Engineer: This site on the bacterial large ribosomal subunit protein bL21 mixes acidic loops, lysines and exposed backbone with a few small hydrophobic patches. A binder has to replace the water around those polar groups with suitable partners of its own. Our candidate is an antibody Fv.

Target: MYAIIKTGGKQYRVAEGDVITIEKLEAAAEESVTFDEVLTVVNDGDVKVGAPLVDGAKVTGKVLEHGKAKKILVFKYKAKSNYRRRQGHRQPFTKVRIESIQA

Starting Fv: VH: EVQLVESGGGLVQPGGSLRLSCAASGFDIKYRAMHWVRQAPGKGLEWVASIFADVDDTSYADSVKGRFTISADTSKNTAYLQMNSLRAEDTAVYYCARLVLGGGVIIPNKDNTYWGQGTLVTVSS VL: DIQMTQSPSSLSASVGDRVTITCRASQSVYRHSLAWYQQKPGKAPKLLIYSASTLQSGVPSRFSGSRSGTDFTLTISSLQPEDFATYYCQQALNLYPFTFGQGTKVELK

Backbone model:
Amino acid sequence: MYAIIKTGGKQYRVAEGDVITIEKLEAAAEESVTFDEVLTVVNDGDVKVGAPLVDGAKVTGKVLEHGKAKKILVFKYKAKSNYRRRQGHRQPFTKVRIESIQA
Amino acid sequence: EVQLVESGGGLVQPGGSLRLSCAASGFDIKYRAMHWVRQAPGKGLEWVASIFADVDDTSYADSVKGRFTISADTSKNTAYLQMNSLRAEDTAVYYCARLVLGGGVIIPNKDNTYWGQGTLVTVSS
Amino acid sequence: DIQMTQSPSSLSASVGDRVTITCRASQSVYRHSLAWYQQKPGKAPKLLIYSASTLQSGVPSRFSGSRSGTDFTLTISSLQPEDFATYYCQQALNLYPFTFGQGTKVELK
């Protein structure tokens, strides 16, 4: 069984036990969170497609950690005003273990 | 109960500096983003800066980058805004706030928004 | 960055009128990232609606929020004397930057 969820403007294909890295949440490590924007659920050939969301579908996760992503600064081909600022910003993230998919 | 109390506003000359404080109670600022939002007289709300204290992540509006620094002391449960090189256009009431963050995620016991009372900063010769 | 265009900038209305205020996002946003605030002179903003349509606890049921595509609407079904104020929408697609609408001042006609 897997689901397609949407969080932080991005989509993720998730199954139970997966660890995903998403935009930072306001939750402490070990707290449970629920993803309620579920676009698709696939279970052994049974496919539920949302319009746009699958009604009643929920994906539960456990927060593992928070951090900031490393960025690689690119200066080799062209420099424009403010280019380095945008590429130098490290995006804060949250790692979540997927605990369950309820359809 | 959640409360946010700003202090440190006042009258300052252009080019001067001020440090604003936001004392939080009723929650731990380590686990919630803290924001500064300002409102010039007769104008709308303008986001200024944000911090996630637990990962030491900060972000600034373009109008204040390089002049303002947001910080937090989680042991005192207090956020700060250091404002340098102040200009007349920085004149505003400065609010600290917890704001709604979206993302399609339900977090148990997620708190709602809270705003402080605001502190006035006047930049005038 | 996402721009929030709020309209109208002001309106005049009578007690009992139905009032509608619109915020338009420059691109698609999550409903969870949109909130509506009320602000009275000399006061901090007060949350009315979060997640585009969810009424904050303690806010009268005459307030409602809705979404149609990139348009978000705040409706006051029957305006009361205490509802004369300035209203703002706010969104934060991910974390930042936050954007507020320009505000809508609702005045007594």

Analyst: All structures and binding outcomes here are computed rather than measured. Binder residues carry HC or LC for heavy or light chain, unprefixed residues belong to the target, and numbering is sequential along each chain. Each variant is built on and compared with the reference, the best design so far.

Engineer: What does HC G102Y/I106T do in CDR-H3?

Analyst: The modelled interface improves, and this becomes the reference. HC Ile106 rests against Asp36, whereas threonine hydrogen-bonds to it and keeps the backbone pairing with Thr34. Neither residue at HC 102 touches the target steadily, and the hydrogen bonds from LC Tyr30 to Gly9 and LC His32 to Asp36 disappear. A hydroxyl plausibly suits the carboxylate better, but either substitution could contribute.

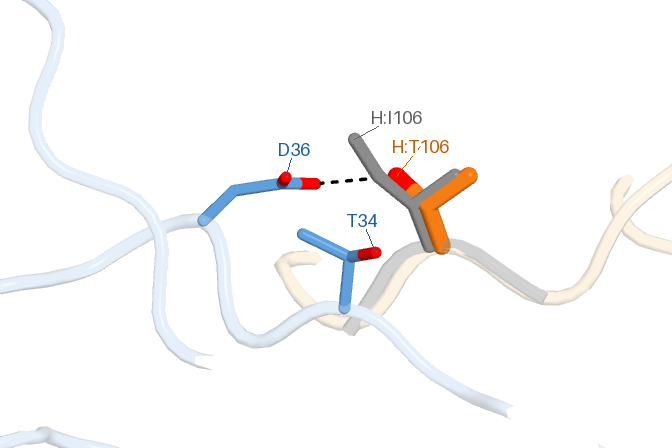
HC I106T beside Thr34 and Asp36, with the old side chain gray, the new one orange and target residues blue. Each close-up shows one of several predicted models, with close polar atoms joined by dashes; the text counts only contacts that most of the models share.

Engineer: What about HC D54N in CDR-H2?

Analyst: Predicted binding is greatly reduced. HC Asp54 forms a salt bridge with Lys24, and the asparagine variant cannot be placed reliably. Losing the charge may matter in this setting, though that does not establish that the position requires an acid.

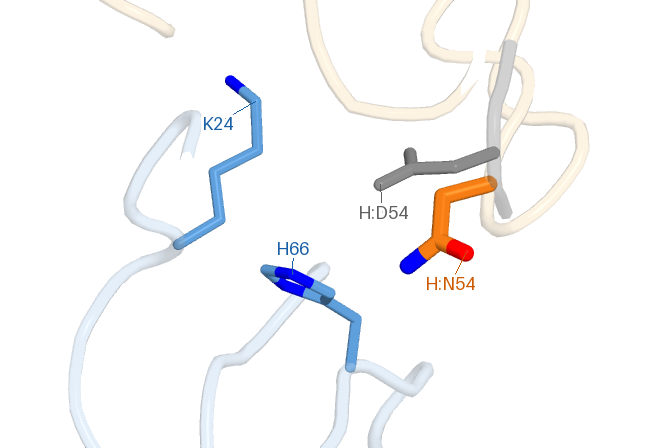
HC D54N with target Lys24 and His66.

Engineer: How does HC D56A/I107P fare?

Analyst: It is predicted to destabilize the complex. The backbone of HC Asp56 in CDR-H2 hydrogen-bonds to Lys68, which alanine only grazes. In CDR-H3, proline gives up the contact of HC Ile107 with Ala27, although HC Pro108 now meets Glu31. Either loss could be responsible.

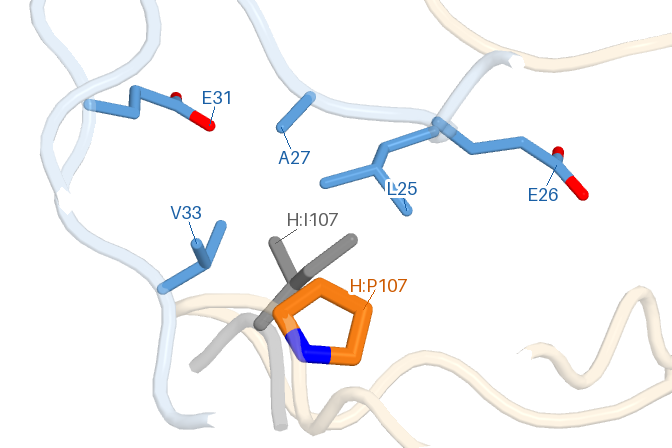
HC I107P with target Leu25, Glu26, Ala27, Glu31 and Val33.

Engineer: Suppose we combine HC V55N/I107M with LC Y30N.

Analyst: The modelled interface deteriorates sharply. In the reference, HC Val55 lies against Lys24, His66 and Gly67, and HC Ile107 against Ala27. LC Tyr30 in CDR-L1 covers Gly8 and Gly9 and hydrogen-bonds to Glu37. Three contact sites change together, and without a trustworthy model of the variant, the cause stays open.

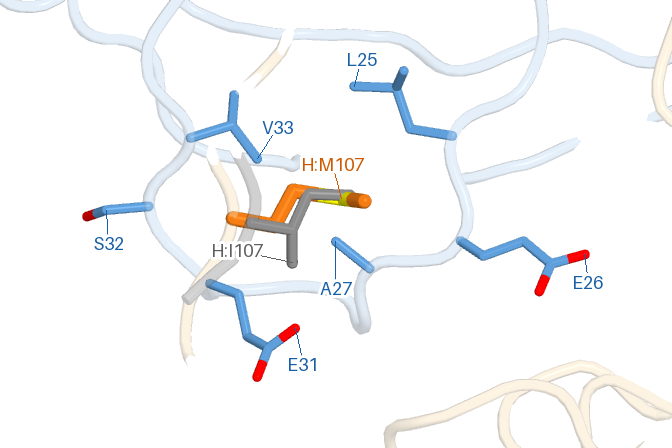
HC I107M near target Leu25 to Ala27 and Glu31 to Val33.

Engineer: And HC D57Q with LC Y30H?

Analyst: Predicted binding is reduced. In CDR-H2, glutamine keeps the contacts of HC Asp57 with Lys68 and Pro92 but loses its hydrogen bond to His89. LC His30 still bonds to Glu37, yet the smaller ring no longer covers Gly8 and Gly9. Both losses may count.

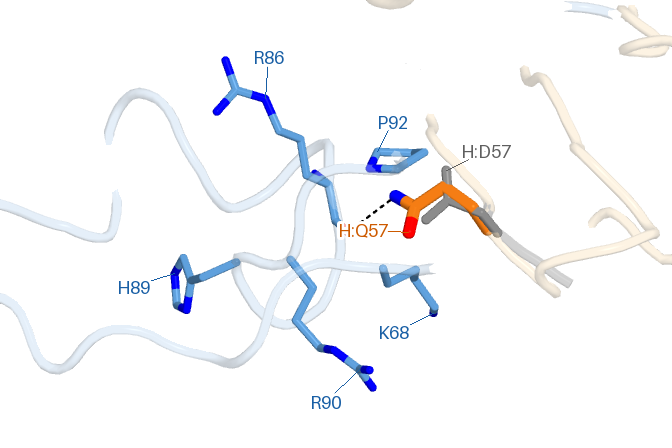
HC D57Q with target Lys68, Arg86, His89, Arg90 and Pro92.

Engineer: What happens with HC G104P in CDR-H3?

Analyst: It is predicted to destabilize the complex severely. The backbone bond to Asp36 survives, and proline adds contact with Thr7 and Glu37, so the contacts do not explain the result. The loop may need a backbone geometry that glycine adopts more easily.

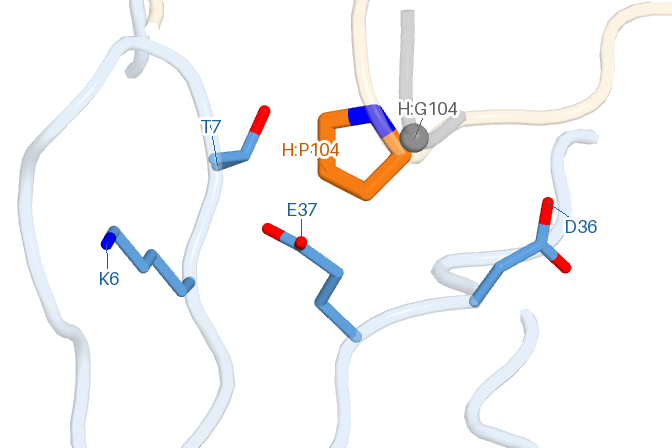
HC G104P with target Lys6, Thr7, Asp36 and Glu37.

Engineer: What of HC A33I/D57N with LC Y96I?

Analyst: Predicted binding is much reduced, and no dependable arrangement emerges. In the reference, HC Ala33 in CDR-H1 bonds to Glu26 through its backbone, HC Asp57 bonds to His89, and LC Tyr96 in CDR-L3 has no lasting target contact. Extra bulk at HC 33 or lost charge at HC 57 might be at fault, but neither is isolated.

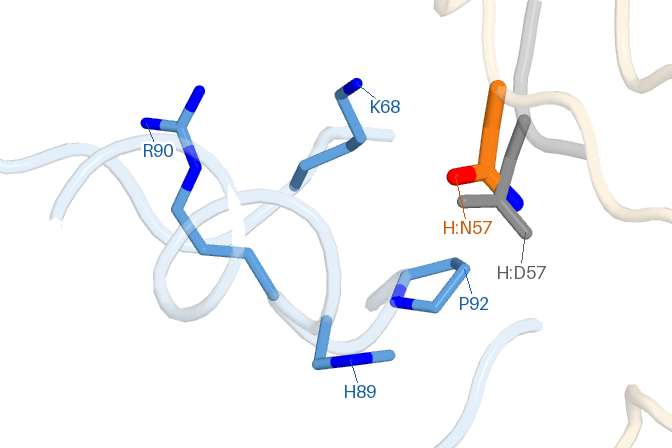
HC D57N with target Lys68, His89, Arg90 and Pro92.

Engineer: How about HC V55R/Y102L?

Analyst: The modelled interface deteriorates greatly. HC Val55 sits by Lys24, His66 and Gly67, where a long cation could be crowded or repelled. That is only an inference, since the variant's placement is uncertain and HC Tyr102, despite lacking steady target contact, might support its own loop.

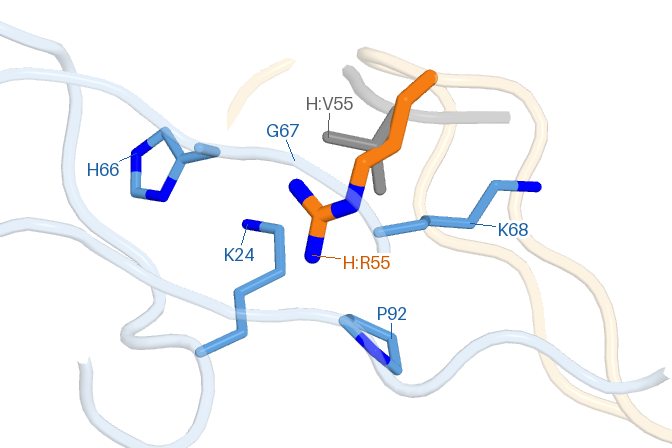
HC V55R laid onto the earlier design's pose, with target Lys24, His66, Gly67, Lys68 and Pro92.

Engineer: What does HC L101Y do in CDR-H3?

Analyst: Predicted binding is improved, making this the reference. HC Leu101 only brushes Glu26, and tyrosine touches Glu23 and Glu26 just as lightly. The gain belongs to this substitution, but such faint contacts do not account for it.

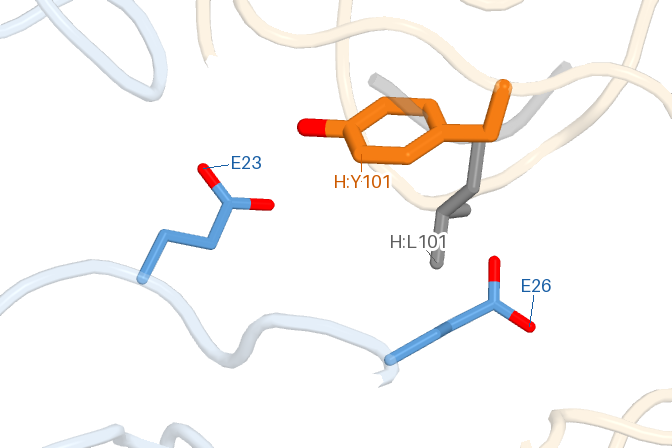
HC L101Y with target Glu23 and Glu26.

Engineer: And HC R32K/G103L/I107V?

Analyst: The set is predicted to stabilize the complex, and all three substitutions are carried forward. HC Lys32 in CDR-H1 keeps arginine's hydrogen bond to the Glu26 backbone and adds packing there. HC Leu103 retains glycine's backbone bonds to Thr7 and Gly8 while settling against Gly8 and Glu23. HC Val107 holds Ala27 but leaves Glu26.

Nearby, HC Tyr101 now bonds to the Lys24 backbone and rests on Glu26, and HC Pro108 reaches Glu31. CDR-H3 seems to seat more closely, though no single substitution can take the credit.

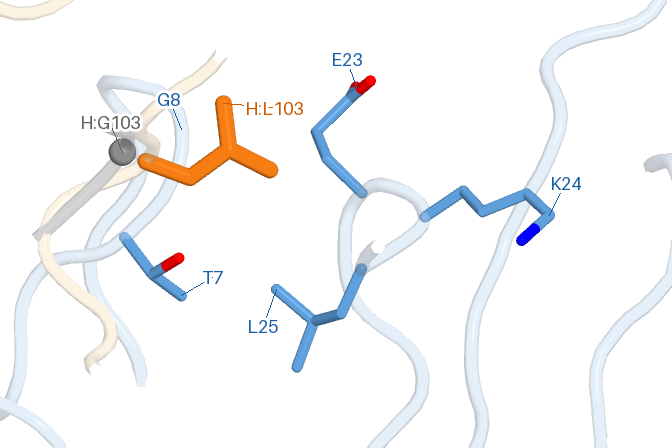
HC G103L with target Thr7, Gly8, Glu23, Lys24 and Leu25.

Engineer: What follows from HC G104E/V107H?

Analyst: Predicted binding is sharply reduced. HC Glu104 keeps the backbone bond to Asp36 and adds a hydrogen bond to Gly8, but brings its negative charge close to Glu37. HC His107 touches Glu26 and Val33 as well as Ala27. Meanwhile, backbone bonds from HC Leu103 to Gly8 and HC Thr106 to Asp36 vanish, as does the bond from LC Tyr30 to Glu37. Repulsion may contribute, and the earlier proline result suggests that losing glycine is itself costly.

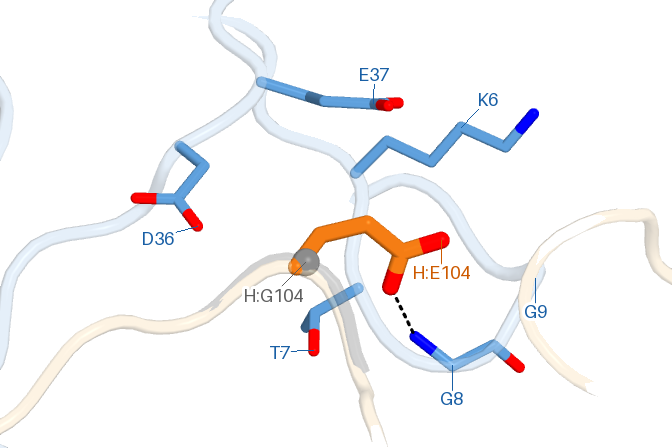
HC G104E with target Lys6 to Gly9, Asp36 and Glu37.

Engineer: How does LC L95F in CDR-L3 compare?

Analyst: Predicted binding is essentially unchanged, so the reference stays. LC Leu95 leans on Pro92, while phenylalanine finds no consistent partner. That contact apparently contributes little.

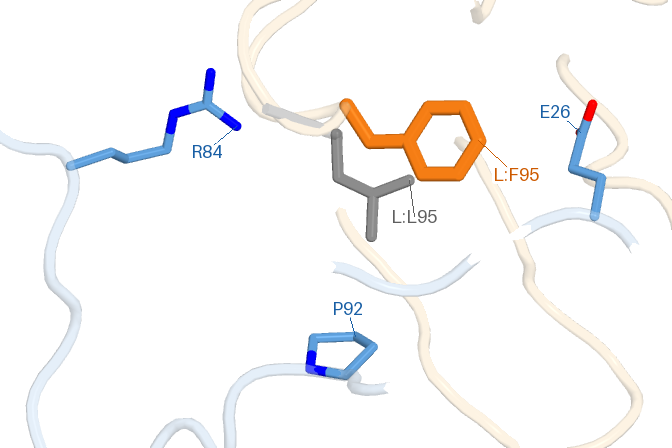
LC L95F with target Glu26, Arg84 and Pro92.

Engineer: Take HC Y31M/Y101D together with LC Y96K.

Analyst: The modelled interface deteriorates. HC Met31 in CDR-H1 preserves tyrosine's contact with Ala28, but HC Asp101 loses the hold on Lys24 and Glu26. LC Tyr96 lies against His89 in this reference, whereas lysine merely skims Pro92. The salt bridge from HC Arg98 to Glu26 also goes, along with the LC Leu95 contact. An acid near Glu26 is a plausible liability, though it is not tested alone.

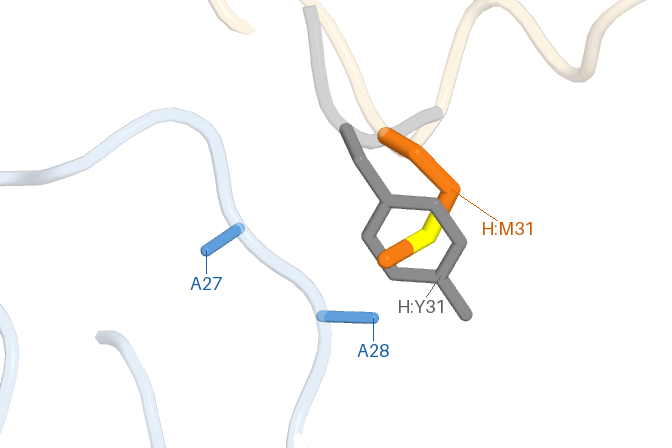
HC Y31M with target Ala27 and Ala28.

Engineer: What about HC L103Y/T106I?

Analyst: This pair is predicted to destabilize the complex strongly. HC Tyr103 keeps the backbone bonds but loses leucine's contact with Glu23. HC Ile106 still pairs with Thr34, yet trades threonine's hydrogen bonds to Asp36 for simple packing. That fits a preference for a polar partner at Asp36, although the tyrosine may share the blame.

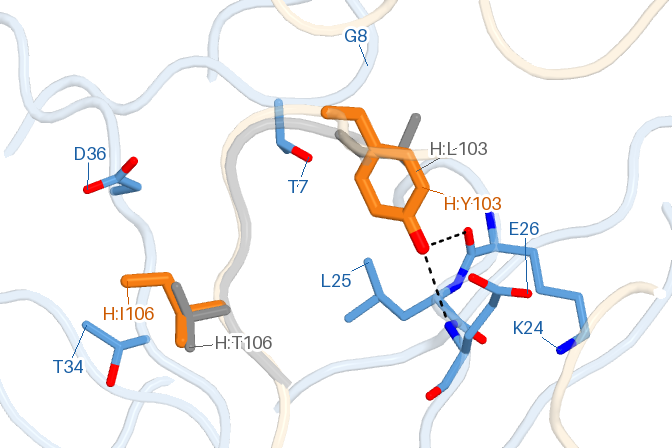
HC L103Y/T106I with target Thr7, Gly8, Lys24 to Glu26, Thr34 and Asp36.

Engineer: And HC D54V/P108S with LC H32Y?

Analyst: The modelled interface is about as good as before, and the reference stands. HC Val54 exchanges the Lys24 salt bridge for contact with His66. HC Ser108 hydrogen-bonds to Glu31, where proline rests against Glu31 and Ser32, and LC Tyr32 bonds to Glu37 as histidine does.

Elsewhere, HC Tyr31 and HC Phe52 gain His66 and HC Tyr101 gains packing on Lys24, while HC Val55 leaves Lys24, HC Asp57 leaves Lys68 and HC Arg98 loses its salt bridge. Gains may offset losses, so the acid at HC 54 appears replaceable in this combination.

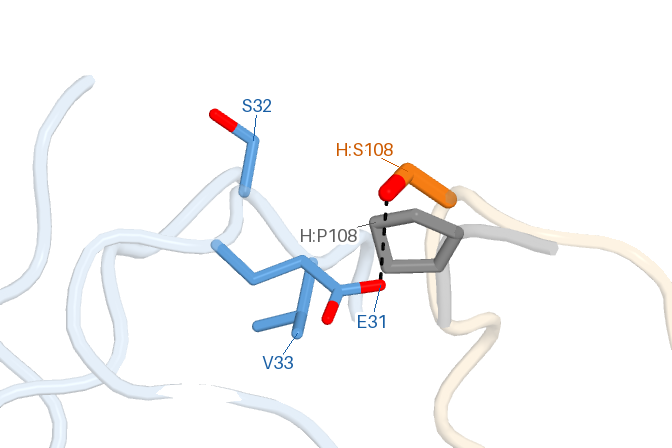
HC P108S with target Glu31, Ser32 and Val33.

Engineer: What does LC L95D do?

Analyst: It leaves predicted binding about the same and is not kept. Aspartate gives up leucine's contact with Pro92 and makes no stable replacement. Together with the phenylalanine result, this suggests a tolerant position.

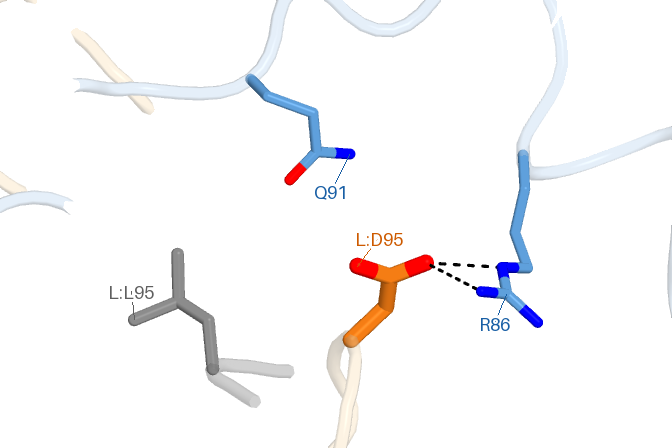
LC L95D, with the old binder laid onto the new pose, beside target Arg86 and Gln91.

Engineer: Which design comes out best overall?

Analyst: The one carrying HC R32K/L101Y/G102Y/G103L/I106T/I107V, with the light chain unaltered. Its predicted binding is greatly improved over the start, and its interface is modelled with confidence.

Final Fv: VH: EVQLVESGGGLVQPGGSLRLSCAASGFDIKYKAMHWVRQAPGKGLEWVASIFADVDDTSYADSVKGRFTISADTSKNTAYLQMNSLRAEDTAVYYCARLVYYLGVTVPNKDNTYWGQGTLVTVSS VL: DIQMTQSPSSLSASVGDRVTITCRASQSVYRHSLAWYQQKPGKAPKLLIYSASTLQSGVPSRFSGSRSGTDFTLTISSLQPEDFATYYCQQALNLYPFTFGQGTKVELK

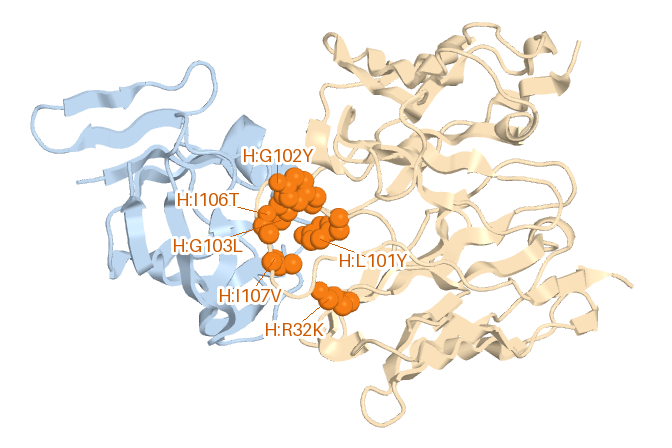
The whole final complex, with the target pale blue, the binder pale orange and side chains that differ from the start as orange spheres.

Engineer: So what does this target want from a binder?

Analyst: The predictions favor a CDR-H3 whose backbone bonds to Thr7, Gly8, Thr34 and Asp36. Along it, the clearest preferences are tyrosine at HC 101 and glycine at HC 104. Grouped substitutions support leucine at HC 103, a small aliphatic residue at HC 107, and hydroxyl-bearing HC Tyr102 and HC Thr106, both bonded to Asp36 in the final model. HC Val105 covers Leu25, Val33 and Phe35, and HC Arg98 pairs with Glu26, though neither is varied.

Around that loop, the favored design holds Glu26 with HC Lys32 and HC Ala33, keeps compact HC Val55 and neighboring aspartates by Lys24 and Lys68, and offers Glu37 hydrogen-bonding rings at LC 30 and LC 32. LC 95 looks permissive. The predictions argue against replacing HC Gly104 or putting asparagine at HC 54 and, less directly, against acids beside Glu26 or Glu37, polar or long side chains at HC 55, and proline at HC 107.